# Mutational analysis of a minibinder against a Schlafen AlbA-2 protein

The target is a Schlafen AlbA-2 domain-containing protein from Bacteroidota, and the sequence studied may represent a single domain. Its site combines a helical stretch, bearing hydrophobic and polar side chains, with neighboring loops and strands.

Target sequence: MKLTEQDIKSIAQSGEGYNAEFKISVPSKVRELAGEVCAFANAAGGVVLLGVDDNNEIKGIEISSSKRSAIQNALTGLNPHLYCPFYFVEVGGKQVGVIDVPSGLQKPYTVSGAIYIRQGANSQKITSVGQMRDFFQQSGRIYFDEGSCNEFSIENDFDIGFF

Starting binder, with 84 residues and three helices: SDRRRRRRRRRRNRLFRRLRRALIRAERFENNPTASDAELHERLMEQLVEAFADLKYFLQRYGDGSDDYRRLQRIFNSVASSSQ

Co-folded model of the target and the binder:
């Protein structure tokens, strides 16, 4: 369900944290948003609010149709696919952009060949073998236990060789 | 059904080998004291992440649970052991 005006006011009042990221404007490199979304998907989920400043004030944002399309395209780069609603909500006569990110069920998620993780209120890219090893050791059992038993009957019901 | 099971087993083994090779290549680059090519390092890490993700997605659908997890542990731990 979409966030309401009151939900957005409440989130802004609470401030940024593990589950919330505020941006006053769209980053010039739109793929930075995809990294934030990837980090939330690999963690407990979260929300990105566009049009909220670093003082937690709702300032509103105007985003062109071409920039909206660029954001949507960047979000489709998540692999495996994860539906992350992107929409706008009017708050006190101002438009706030919302990217709502569920906790992914098929962790790890990647975007542009990278894994992003949530560290406190920040999103970080894994850039070294040591970081990759640490990520596996901290999260590997949970990821494999959650997904290991789910073999669909598709292969038992179909003999198509490509699934 | 036996043909399908053999294909999955071969694919599983290929994905594990791919991960191991990508990990070894990236770690060798990082341990090379003359390594200075940041673009190559980034590409090696992208290949490692992709190999891990592809194997994980396969194992989520077709994996045998604890045996596959232990095999992953050996891969990640054996590279750390050999570097010490």
């Amino acid at each position: 369900m979409k966030l309401t005006e009151q939900d957005i006011k409440s989130i802004a009042q609470s401030g940024e944290g593990y589950n919330a990221e505020f941006k006053i404007s769209v980053p010039s490199k739109v793929r930075e948003l995809a990294g934030e979304v990837c980090a939330f998907a690999n963690a407990a989920g979260g929300v990105v609010l566009l049009g909220v400043d670093d003082n937690n004030e709702i300032k509103g944002i105007e985003i062109s149709s071409s920039k909206r399309s660029a954001i949507q395209n960047a979000l489709t780069g998540l692999n495996p696919h994860l539906y992350c609603p992107f929409y706008f909500v009017e708050v006190g006569g101002k438009q706030v952009g919302v990217i709502d990110v569920p906790s992914g069920l098929q962790k790890p998620y990647t975007v542009s060949g990278a894994i992003y993780i949530r560290q406190g209120a920040n999103s970080q890219k894994i850039t070294s073998v040591g970081q990759m090893r640490d990520f596996f050791q901290q999260s590997g059992r949970i990821y494999f236990d959650e997904g290991s038993c789910n073999e669909f009957s598709i292969e038992n019901d179909f003999d198509i060789g490509f699934f | 059904s036996d043909r399908r099971r053999r294909r999955r087993r071969r694919r599983r083994n290929r994905l594990f080998r791919r991960l191991r090779r990508a990990l070894i290549r990236a770690e060798r680059f990082e341990n090379n004291p003359t390594a200075s090519d940041a673009e190559l390092h980034e590409r090696l890490m992208e290949q490692l992440v992709e190999a891990f993700a592809d194997l994980k997605y396969f194992l989520q659908r077709y994996g045998d649970g604890s045996d596959d997890y232990r095999r992953l542990q050996r891969i990640f731990n054996s590279v750390a052991s050999s570097s010490q």

Every structure and binding effect described here is computed, not measured. Each round applies two binder mutations to the current lead, initially the starting design.

## Round 1. Leu23Glu/Tyr62Gln

Leu23, on helix 1, grazes target Val129, while Tyr62, on helix 2, has no stable partner. The calculation disfavors the pair. Glu23 forms a salt bridge with target Arg133, which may not repay the cost of placing a charge near hydrophobic Val129.

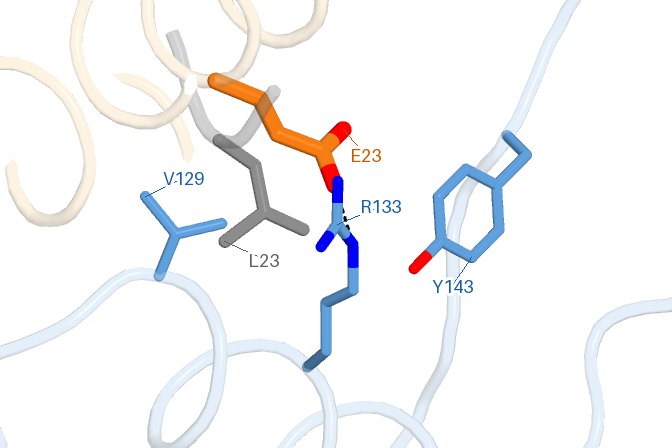
Leu23Glu near target Val129 and Arg133, with the old binder superposed on the new pose (old side chain gray, new orange, target residues blue). These views use one predicted model apiece and draw its polar contacts as dashes; the discussion ignores those that don't recur across predictions.

## Round 2. Phe52Tyr/Tyr69Phe

Phe52, on helix 2, rests against target Pro108, Met132 and Phe136; Tyr69, on helix 3, meets target Phe136, Gly140 and Phe144. Computed binding goes up, and the variant becomes the current lead. Tyr52 adds target Phe135, while Phe69 lets go of Phe144. Fuller aromatic packing at position 52 is a plausible cause, although neither mutation is tested alone.

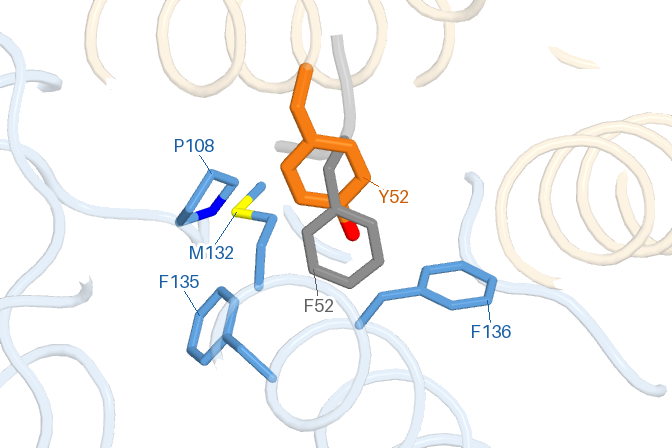
Phe52Tyr among target Pro108, Met132, Phe135 and Phe136.

## Round 3. Glu30Ile/Gly63Asn

Glu30, on helix 1, lies against target Ser128 and Val129 and hydrogen-bonds to the latter's backbone. Gly63 occupies a loop without lasting target contact. The variant is expected to be a much weaker binder and cannot be placed reliably. Isoleucine's side chain cannot hydrogen-bond, and replacing glycine may also strain the loop.

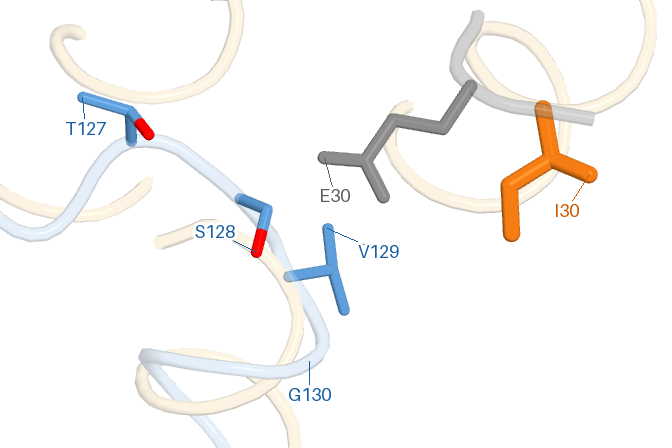
Glu30Ile overlaid on the earlier pose, beside target Ser128 and Val129.

## Round 4. Met45Trp/Gly65Thr

Met45, on helix 2, covers target Thr127, Ser128 and Val129; Gly65, on helix 3, skims target Phe152 and Ser153. Computed binding falls sharply. Trp45 additionally reaches target Ile126 and Met132, but the binder moves, breaking Glu42's salt bridge to target Lys125 and separating Tyr52 from target Phe136. The indole is probably too bulky here.

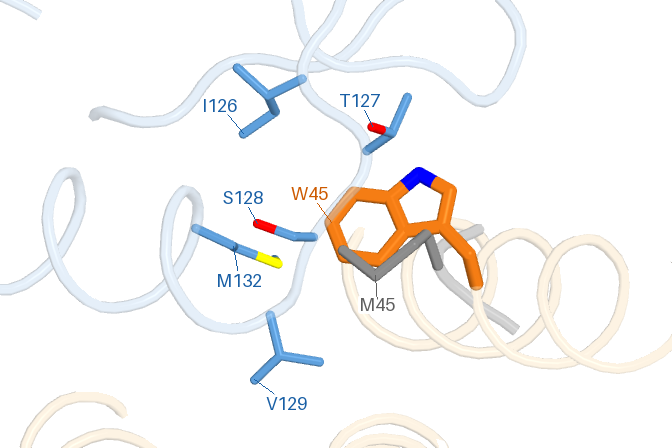
Met45Trp against target Ile126 through Val129 and Met132.

## Round 5. Leu48Ser/Lys56Asp

On helix 2, Leu48 touches target Met132 and Lys56 touches target Pro108. The result is inferior by the score. Both replacements keep those partners, but binder Tyr57 and Phe76 lose hydrogen bonds to target Asn79 and Arg133, respectively. Short polar side chains presumably cover this nonpolar surface less well.

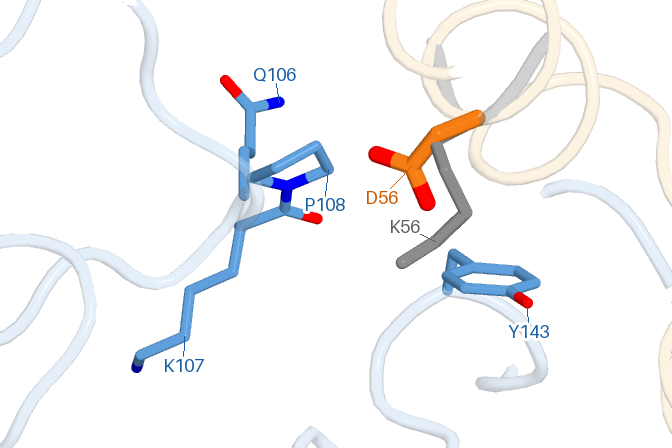
Lys56Asp near target Lys107, Pro108 and Tyr143, with the old binder superposed on the new pose.

## Round 6. Met45Val/Leu72Trp

Met45 spans target Thr127 to Val129, and Leu72, on helix 3, contacts target Phe136. The combination is strongly disfavored by the calculation. Val45 moves to target Gly113 and Met132, Trp72 adds target Gly140 and Phe144, and the Glu42 salt bridge breaks again. Together with round 4, this suggests that flexible methionine fits better than larger or smaller residues.

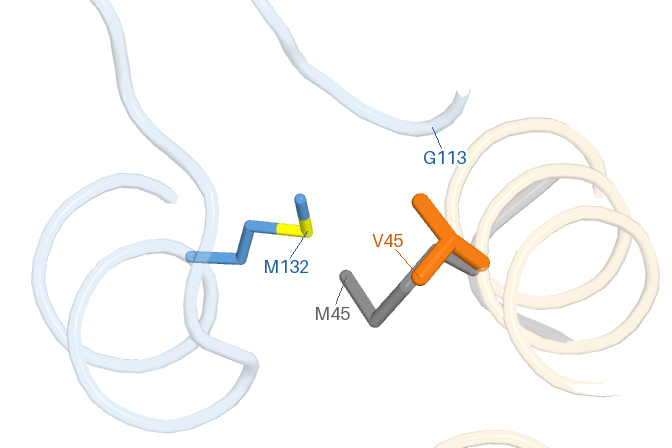
Met45Val near target Gly113 and Met132, with the old binder superposed on the new pose.

## Round 7. Glu30Thr/Tyr52Phe

Glu30 bonds to the backbone of target Val129, while Tyr52 sits among target Pro108, Met132, Phe135 and Phe136. These mutations are expected to hurt considerably. Thr30 has no persistent contact, and Phe52 loses Phe135. Threonine is probably too short to reproduce glutamate's hydrogen bond, though the reversion may contribute.

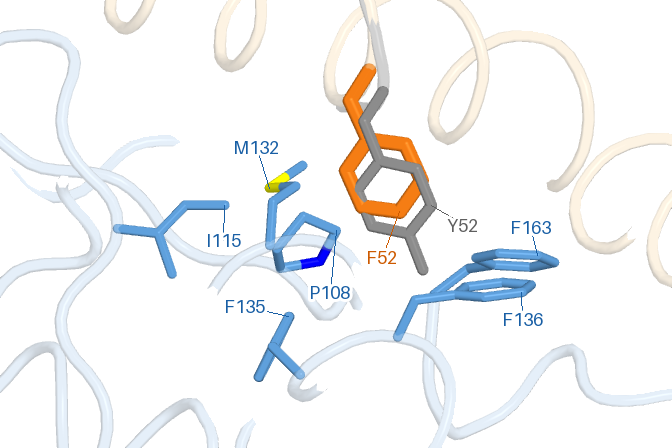
Tyr52Phe with target Pro108, Met132, Phe135 and Phe136.

## Round 8. Gln60Ser/Ala80Leu

Gln60, on helix 2, brushes target Gln106 and Phe162; Ala80, on helix 3, just reaches target Arg133. Computed binding is essentially unchanged, and the current lead stays. Ser60 still brushes Phe162, and Leu80 finds no partner. Binder Tyr57 loses target Asn79 and Pro80, suggesting that those contacts are dispensable.

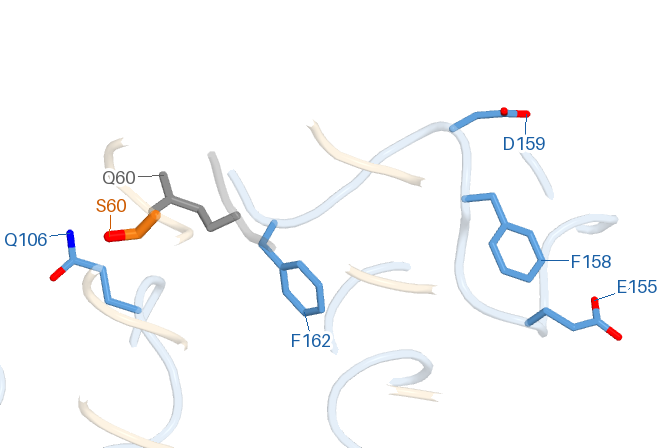
Gln60Ser near target Gln106 and Phe162.

## Round 9. Leu23Val/Leu48Phe

Leu23 lightly contacts target Val129, and Leu48 leans on target Met132. By the score, the variant is about level with the current lead, which is retained. Val23 remains peripheral, while Phe48 meets both target residues. These positions appear to tolerate hydrophobic substitution.

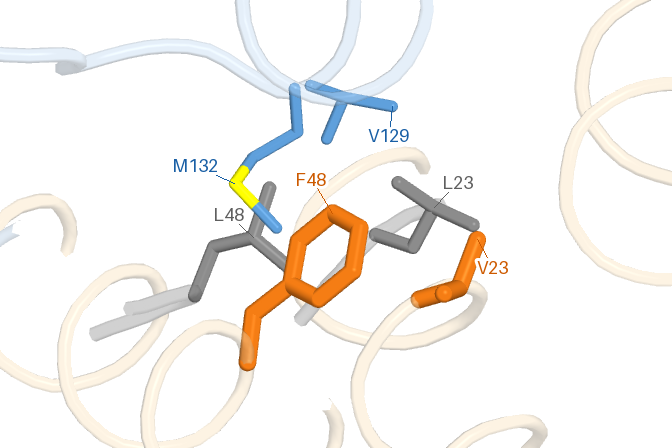
Leu48Phe and Leu23Val beside target Val129 and Met132.

## Round 10. Tyr52Arg/Gln73Pro

Tyr52 occupies the hydrophobic patch around target Phe136, a residue also touched by Gln73 on helix 3. A far weaker binder is expected, and no dependable pose emerges. Arginine would bring charge into the patch and proline may distort the helix; either could account for the loss.

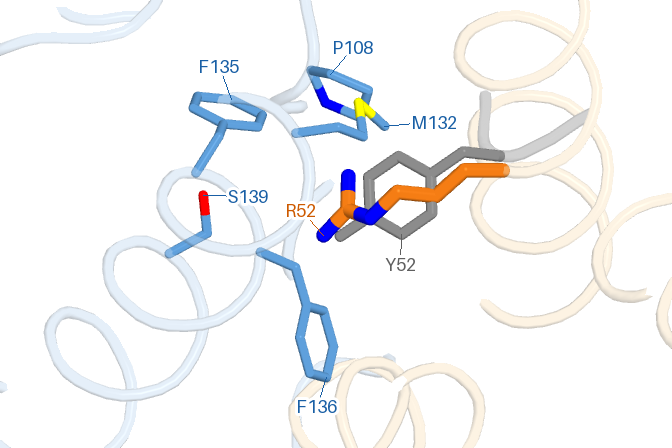
Tyr52Arg overlaid on the earlier pose, among target Pro108, Met132, Phe135 and Phe136.

## Round 11. Tyr52Phe/Leu59Tyr

Tyr52 contacts target Pro108, Met132, Phe135 and Phe136, whereas Leu59, on helix 2, now lacks a regular partner. Computed binding goes down. Both new rings reach target Phe144, and Tyr59 hydrogen-bonds to its backbone, so the contacts do not explain the decline. Both reversions to Phe52 accompany losses, hinting that the hydroxyl matters.

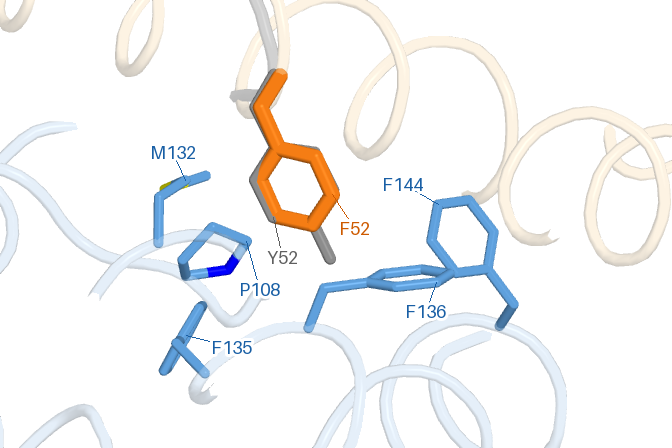
Tyr52Phe near target Phe135, Phe136 and Phe144, with the old binder superposed on the new pose.

## Round 12. Glu30Trp/Glu42Gln

Glu30 engages the backbone of target Val129, and Glu42, on helix 2, pairs with target Lys125. The calculation heavily disfavors the variant, leaving its placement uncertain. Removing both carboxylates probably eliminates two polar anchors at once.

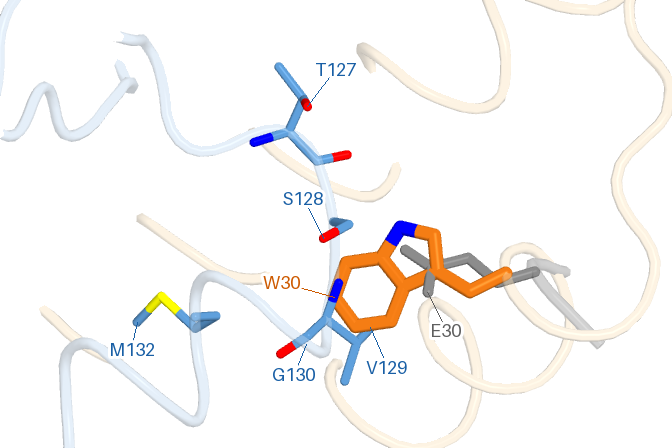
Glu30Trp overlaid on the earlier pose, near target Ser128, Val129 and Gly130.

## Round 13. Gln73Trp/Phe76Thr

Both helix 3 residues contact target Phe136; Phe76 also rests on target Arg133 and hydrogen-bonds to it through the binder backbone. The change is expected to hurt. Trp73 turns to target Gln137, Thr76 retains only Phe136, and binder Phe69 and Leu72 leave that ring. Poorer coverage of Phe136 is the likely cost.

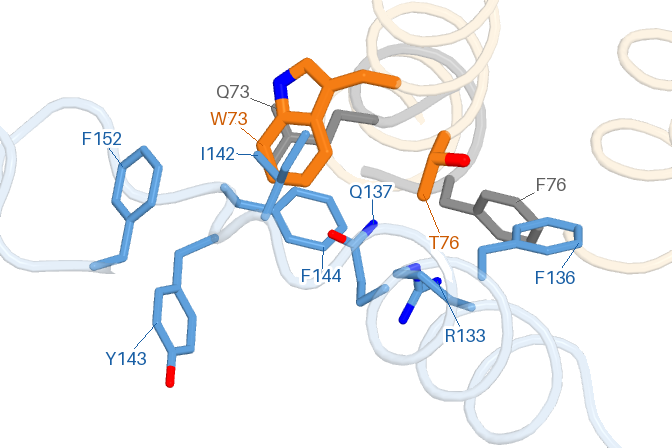
Phe76Thr and Gln73Trp near target Arg133, Phe136 and Gln137.

## Round 14. Leu59Asn/Gln73Ile

Leu59 makes no sustained contact, while Gln73 adjoins target Phe136. This variant proves inferior by the score. Asn59 stays unengaged and Ile73 keeps Phe136, while binder Phe76 loses its hydrogen bond to target Arg133. The contacts explain little; the lower helix propensity of the replacements might contribute.

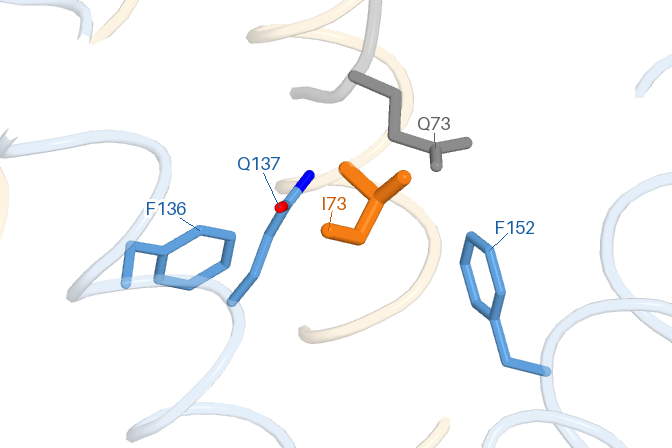
Gln73Ile beside target Phe136, Gln137 and Phe152.

## Round 15. Leu72Ile/Ala80Met

Leu72 lies on target Phe136, and Ala80 scarcely reaches target Arg133. The calculation favors the pair, which is carried forward. Ile72 keeps Phe136, and Met80 extends across target Val129 and Arg133. Binder Lys56 and Gln60 gain hydrogen bonds to the target backbone at Lys107 and Leu105, while bonds to target Asn79 and Arg133 disappear. Methionine may reach a surface that leucine misses in round 8, but its effect is not isolated.

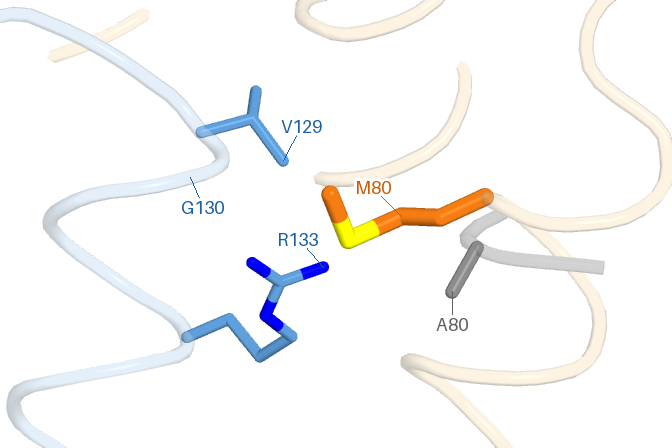
Ala80Met with target Val129, Gly130 and Arg133.

## Round 16. Tyr57Val/Met80Trp

Tyr57, on helix 2, contacts target Pro80 and Pro108 and hydrogen-bonds to the latter's backbone; binder Met80 covers target Val129 and Arg133. Computed binding drops steeply. Neither replacement holds a contact, probably because valine lacks tyrosine's reach and hydroxyl, and tryptophan lacks methionine's flexibility.

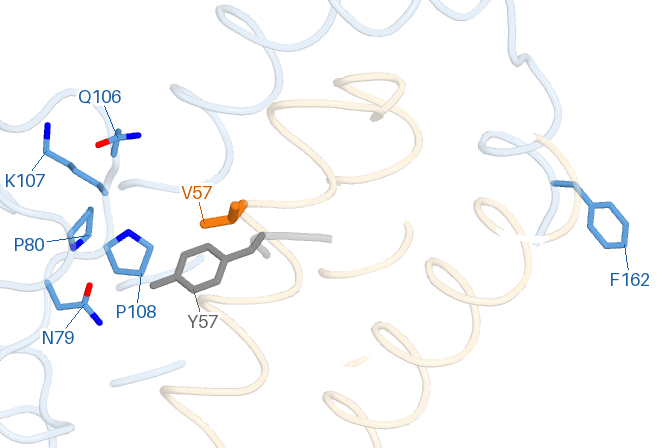
Tyr57Val near target Asn79, Pro80 and Pro108.

## The final design and the target's preferences

The best design comes from round 15 and carries Phe52Tyr/Tyr69Phe/Leu72Ile/Ala80Met. It has a confidently modelled interface and is expected to be a much stronger binder than the starting design.

Final sequence: SDRRRRRRRRRRNRLFRRLRRALIRAERFENNPTASDAELHERLMEQLVEAYADLKYFLQRYGDGSDDFRRIQRIFNSVMSSSQ

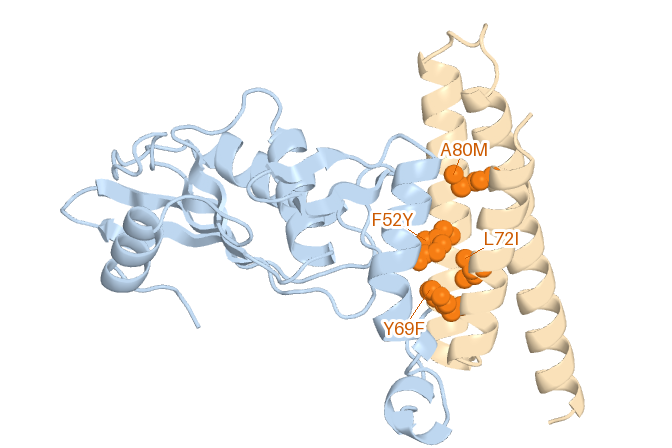
The final complex, with the target pale blue, the binder pale orange and side chains differing from the start as orange spheres.

Because mutations come in pairs, individual preferences remain inferences. The predictions favor a hydrophobic center, with binder Tyr52 against target Pro108, Met132, Phe135 and Phe136, and binder Phe69, Ile72, Gln73 and Phe76 around Phe136. Flexible methionines at binder positions 45 and 80 suit the surface near target Val129, while positions 23 and 48 accept alternative hydrophobic residues.

Around this center, the predictions favor polar anchors: binder Glu30 and Tyr57 bond to the target backbone at Val129 and Pro108, and Glu42 pairs with target Lys125. They disfavor removing these anchors, placing charge at 23 or 52, resizing residue 45, or putting short polar residues at 48, 56 or 76. Added bulk brings no predicted advantage when it displaces the anchors.